# Side-chain changes in a minibinder against a response regulatory domain

The starting design is an 85-residue minibinder that lays two helices against its target, a response regulatory domain-containing protein. Every structure here is computed, and every verdict on binding comes from a prediction of the interface rather than a measurement.

Target sequence: MTTVLVADDDADIRDLVAFKLEQAGLEVITVGDGQAAVETARAHHPTLAVLDVSMPGLSGIDVCRMLRAEPGTADMLIIMLTARVQEQDVEGGFSAGADDYVTKPFSPRELVSRIQALLSRARA

Starting binder: SPPPEPGTPAGRRYKRMMKVLYAIDAPLWAKEVKIHKFLKKALSPIKSKKLRDRIVFRLMHGVNNIVHAILRVALRILEKIFGLN

On binder helix 1, W29 sits among target L16, V17, K20, F106 and P108. To one side, binder Y22 and D25 meet target S107 and R109. To the other, binder H36, K37 and K40 face an acidic patch around target D12. Helix 2 covers target F19 and reaches R109.

Each variant is compared with the working design, the best so far. Changes always refer to binder residues.

## 1. L71->M

Does L71->M weaken binding? No, predicted binding looks unaffected. Methionine rests against target R109 from helix 2, as leucine does, so a flexible nonpolar chain seems an adequate substitute. Binder D25 loses touch with target P108. The working design keeps L71.

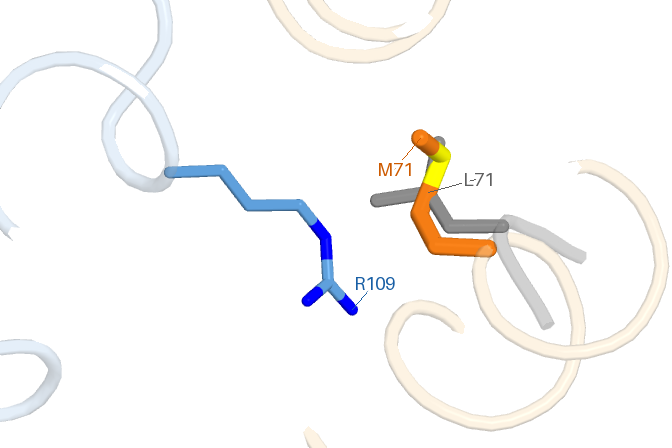
L71->M beside target R109, with the old side chain in gray, the new one in orange and the target in blue. These views use one predicted model apiece and draw its polar contacts as dashes; the description keeps to bonds found in a majority of the models.

## 2. L71->F

Is L71->F likely to harm binding? Yes, it is predicted to be harmful. Leucine lies against target R109, but with phenylalanine the binder cannot be placed reliably. A rigid ring may fit this spot less easily than an aliphatic chain.

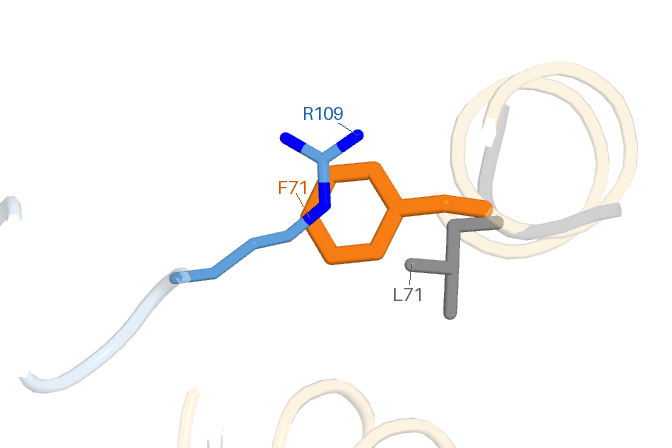
L71->F near target R109, laid onto the working design's pose.

## 3. H68->Q

Would dropping H68->Q from the panel mean missing a better binder? Yes, it is predicted to bind better. Both side chains hydrogen-bond from helix 2 to target R109, while binder D25 loses its contact with target P108. The contacts do not explain the gain, though glutamine's flexible amide may accept the bond more comfortably. Q68 joins the working design.

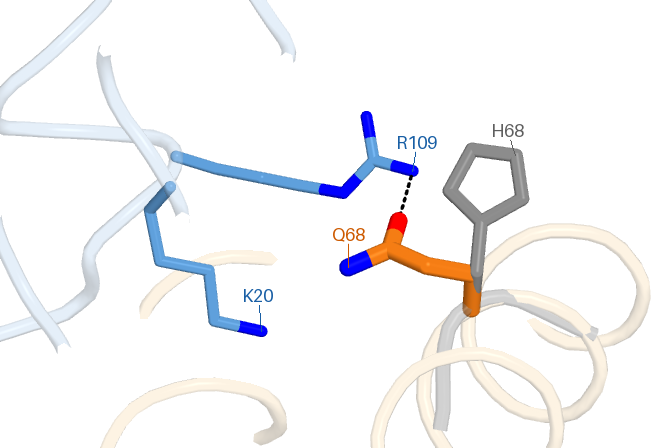
H68->Q with target K20 and R109.

## 4. V33->M

Would V33->M hurt the binder's grip? Yes, the modelled grip is far weaker. In the working design, this helix 1 valine nestles against target I13 and L16. The variant has no dependable pose, perhaps because a long, unbranched chain fits that nonpolar surface poorly.

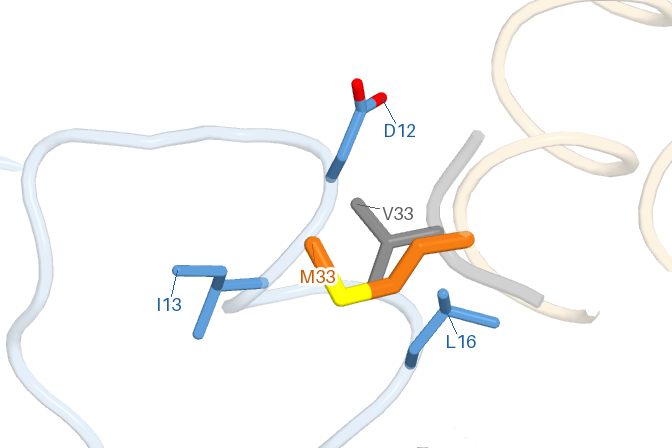
V33->M with target D12, I13 and L16.

## 5. K37->H

Does K37->H improve binding, or is it a liability? It is a predicted liability. Lysine, on helix 1, forms a salt bridge with target D10 and touches D12. Histidine gives up the bridge, stays against D12 and hydrogen-bonds to it. The lost bridge need not be the cause, since the short polar ring may itself sit awkwardly here.

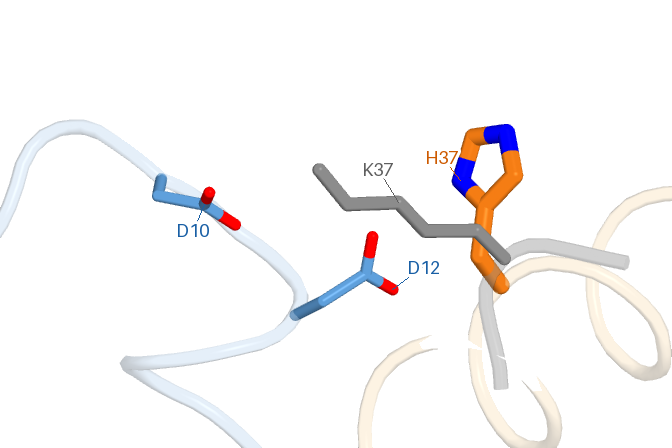
K37->H with target D10 and D12.

## 6. V33->K

Does V33->K weaken binding? Yes, predicted binding falls sharply. No trustworthy arrangement replaces the one that holds valine against target I13 and L16. Pressing a long, charged side chain onto these nonpolar residues is probably costly, even with target D12 nearby.

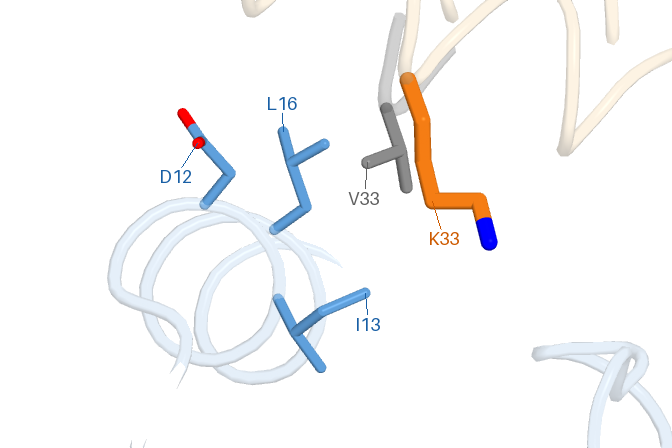
V33->K laid onto the working design's pose, beside target D12, I13 and L16.

## 7. L21->F

Is L21->F likely to be harmful? Yes, the prediction is much worse. In the working design, this helix 1 leucine leans on target R109, whereas the variant's placement is uncertain. The broader ring might crowd that arginine or disturb the binder's own packing.

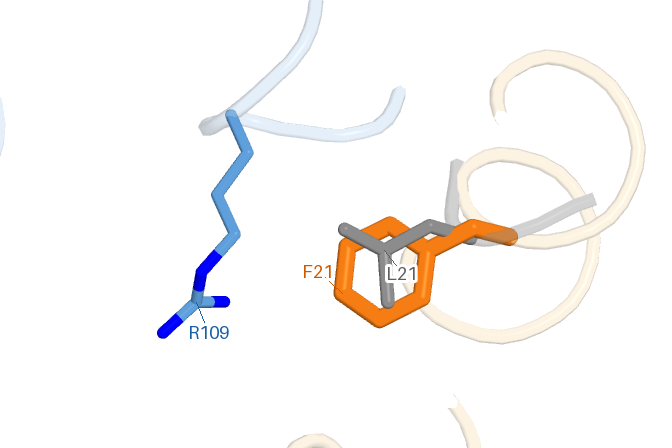
L21->F beside target R109.

## 8. H61->V

Would setting H61->V aside mean overlooking a better binder? Yes, computed binding improves. Histidine and valine both contact target F19 from helix 2. With the partner unchanged, a plausible reason is that a compact nonpolar group suits the phenyl ring better than polar histidine does. V61 is carried forward with Q68.

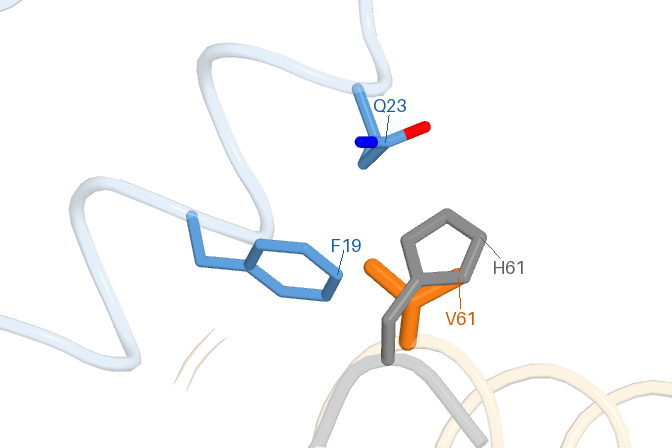
H61->V with target F19 and Q23.

## 9. V33->F

Would V33->F loosen the binder's hold? Yes, it is expected to weaken it greatly. Valine fits against target I13 and L16, but the phenylalanine variant finds no convincing position. The ring is also nonpolar, which suggests that size and shape matter here along with hydrophobicity.

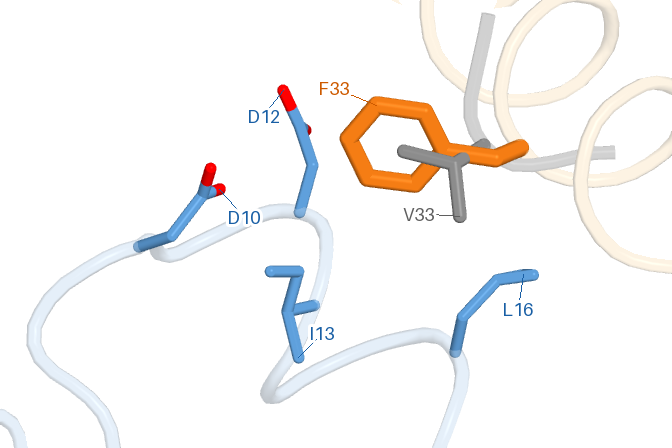
V33->F with target D10, D12, I13 and L16.

## 10. Y22->R

Is Y22->R an improvement or a liability? It is a severe liability in the prediction. Tyrosine, on helix 1, spreads across target S107, R109 and E110. With arginine, the binding mode is unresolved. Losing the flat ring and bringing a positive charge near target R109 could both contribute.

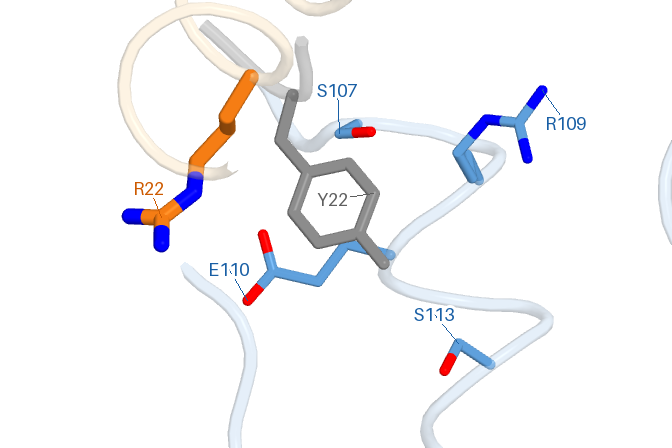
Y22->R with target S107, R109, E110 and S113.

## 11. H36->R

Does H36->R weaken binding? Yes, modelled binding is far poorer. This helix 1 histidine hydrogen-bonds to target D12 and lies against D12, D15 and L16. Arginine seems a natural partner for the aspartates, yet it yields no reliable complex. Its long chain may need more room than the site offers.

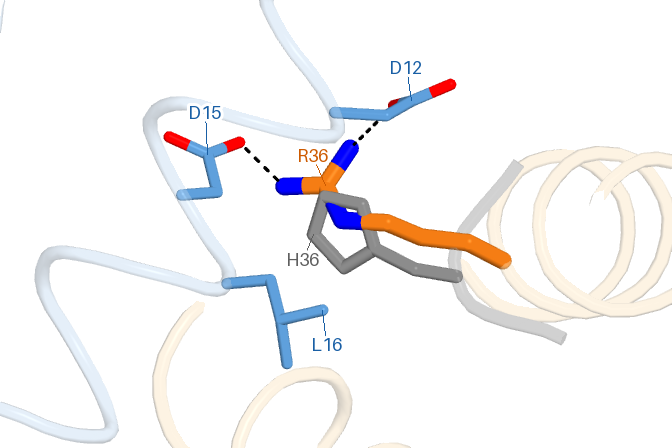
H36->R with target D12, D15 and L16.

## 12. W29->F

Is W29->F likely to harm binding? No, it is predicted to help greatly. Phenylalanine keeps tryptophan's partners at the centre of the interface: target L16, V17, K20, F106 and P108. Elsewhere, binder A26 now reaches target S107, and binder M60 reaches target L16. The smaller ring may fill the hydrophobic hollow while letting both helices settle more snugly. F29 enters the working design.

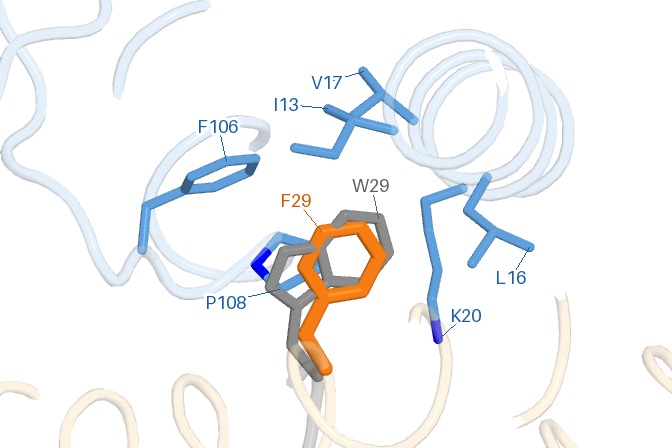
W29->F among target I13, L16, V17, K20, F106 and P108.

## 13. K37->R

Would leaving out K37->R mean missing a better binder? No, it is expected to bind about the same. In the current working design, lysine forms salt bridges with target D10 and D12 and rests against D12. Arginine reproduces all of this, as befits another long cation. K37 stays.

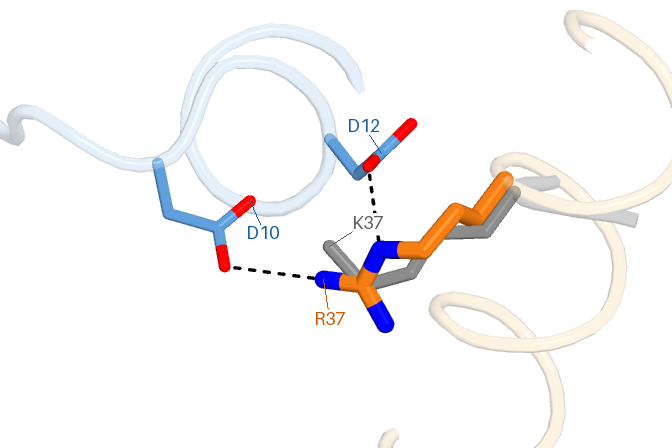
K37->R with target D10 and D12.

## 14. F29->S

Would F29->S hurt the binder's grip? Yes, the predicted loss is large, and the variant cannot be positioned with confidence. Phenylalanine occupies the space among target L16, V17, K20, F106 and P108. Small, polar serine probably leaves it empty, so shrinking this side chain seems useful only up to a point.

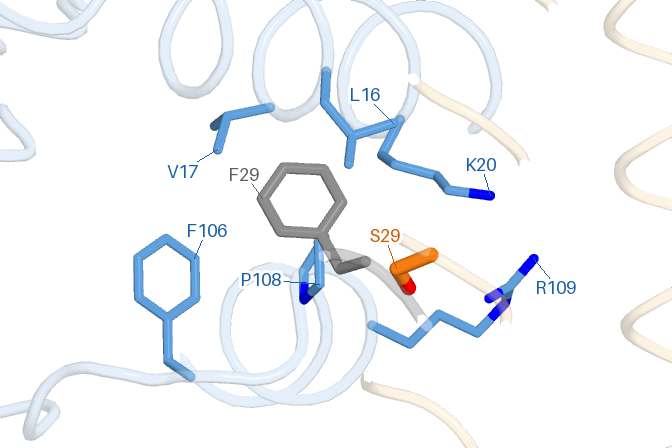
F29->S among target L16, V17, K20, F106, P108 and R109.

## 15. K40->H

Does K40->H help binding or hinder it? Neither, as the computed effect is neutral. Lysine's salt bridge from helix 1 to target D12 gives way to a glancing contact. That bridge appears dispensable, perhaps because binder H36 and K37 already engage the same aspartate. The working design retains K40.

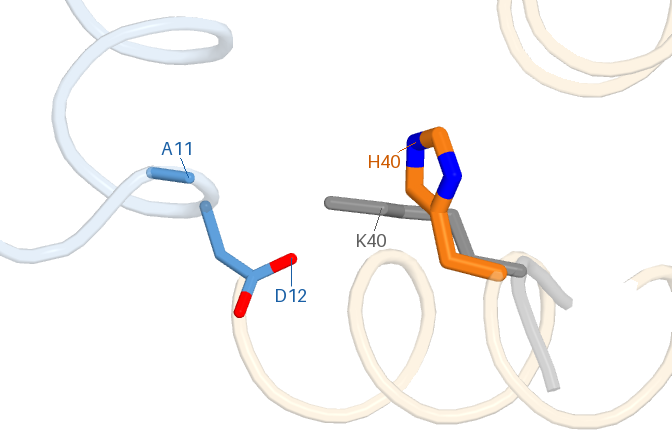
K40->H with target A11 and D12.

## 16. D25->S

Does D25->S weaken binding? Yes, by a wide margin in the prediction. This helix 1 aspartate sits against target S107 and R109, hydrogen-bonding to S107 and to the backbone of R109. Serine leaves the pose in doubt. Shorter and uncharged, it probably cannot reproduce the carboxylate's bonds.

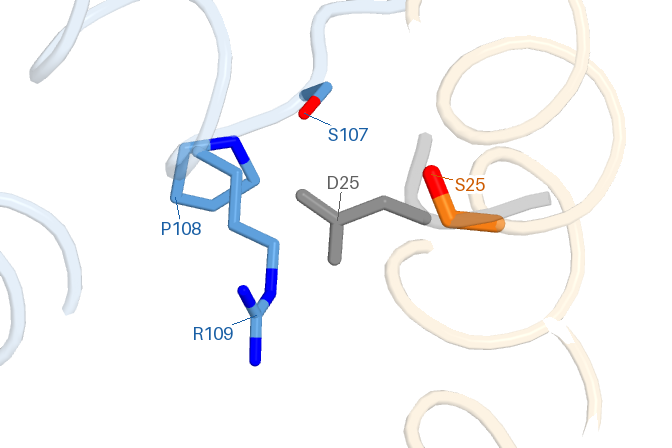
D25->S laid onto the working design's pose, near target S107, P108 and R109.

## 17. H36->V

Is H36->V likely to be harmful? No, it is predicted to be neutral. Valine still touches target D12 and L16, but lacks histidine's hydrogen bond to D12 and its contact with D15. Binder K40 gains packing against target D12, while binder M60 parts from target L16. Set beside the arginine result, this suggests that fit matters more than the hydrogen bond. H36 remains.

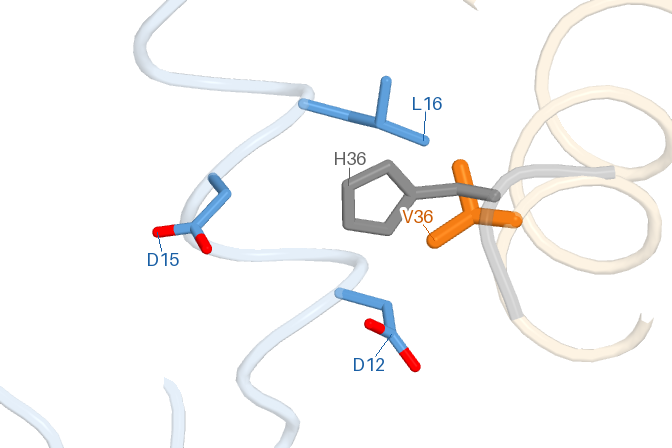
H36->V with target D12, D15 and L16.

## 18. K37->Y

Would discarding K37->Y mean losing a better binder? No, modelled binding is about the same. Tyrosine stays against target D12 but forfeits the salt bridges to D10 and D12. A positive charge therefore seems optional here, and histidine's poorer result, on an earlier working design, remains unexplained. K37 is kept.

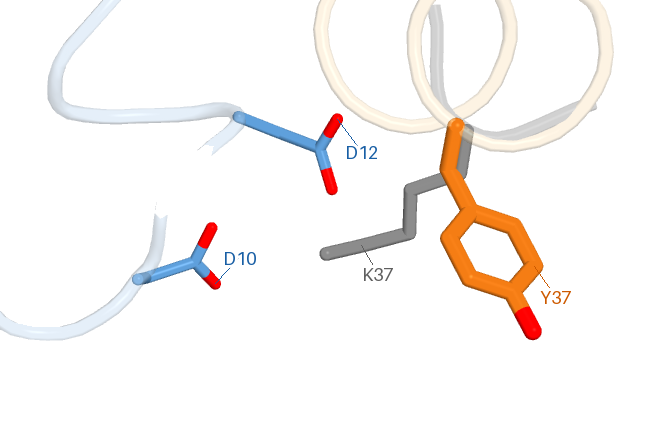
K37->Y with target D10 and D12.

## 19. V33->L

Would V33->L hurt the binder's hold? No, binding is expected to stay steady. Leucine preserves valine's contacts with target I13 and L16 and also reaches D12. Given the losses with methionine, lysine and phenylalanine, the site appears to prefer a branched aliphatic chain. The working design keeps V33.

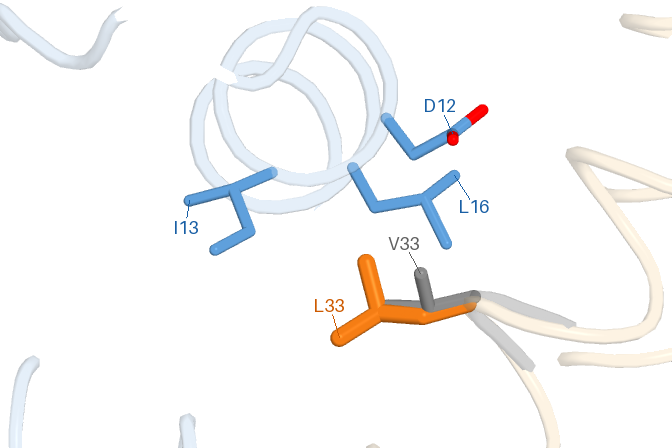
V33->L with target D12, I13 and L16.

## The final design and what the target wants

The best design overall combines H68->Q, H61->V and W29->F. Its predicted binding is far better than that of the start, and its interface is modelled with confidence.

Final binder: SPPPEPGTPAGRRYKRMMKVLYAIDAPLFAKEVKIHKFLKKALSPIKSKKLRDRIVFRLMVGVNNIVQAILRVALRILEKIFGLN

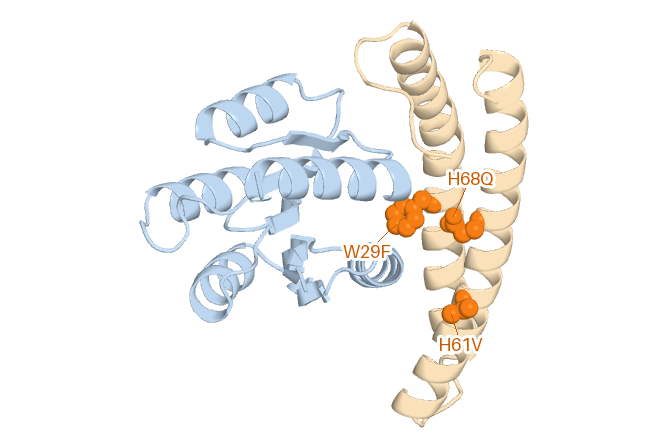
The whole final complex, with the target in pale blue, the binder in pale orange and the changed side chains F29, V61 and Q68 as orange spheres.

The predictions favor a closely fitted nonpolar centre on helix 1. At binder position 29, phenylalanine suits the hollow around target L16 and F106 much better than tryptophan or serine. Binder position 33 takes valine or leucine against target I13 and L16. Beside this centre, binder Y22 supplies a broad ring and D25 a hydrogen-bonding carboxylate for target S107 and R109.

On helix 2, they favor nonpolar V61 against target F19, along with the amide of Q68 and either leucine or methionine at position 71 against target R109. The acidic patch is more forgiving: taken singly, binder position 36 accepts histidine or valine, 37 accepts lysine, arginine or tyrosine, and 40 accepts lysine or histidine.

The predictions argue against phenylalanine at binder positions 21, 33 and 71, methionine or lysine at 33, arginine at 22 or 36, histidine at 37, and serine at 25 or 29.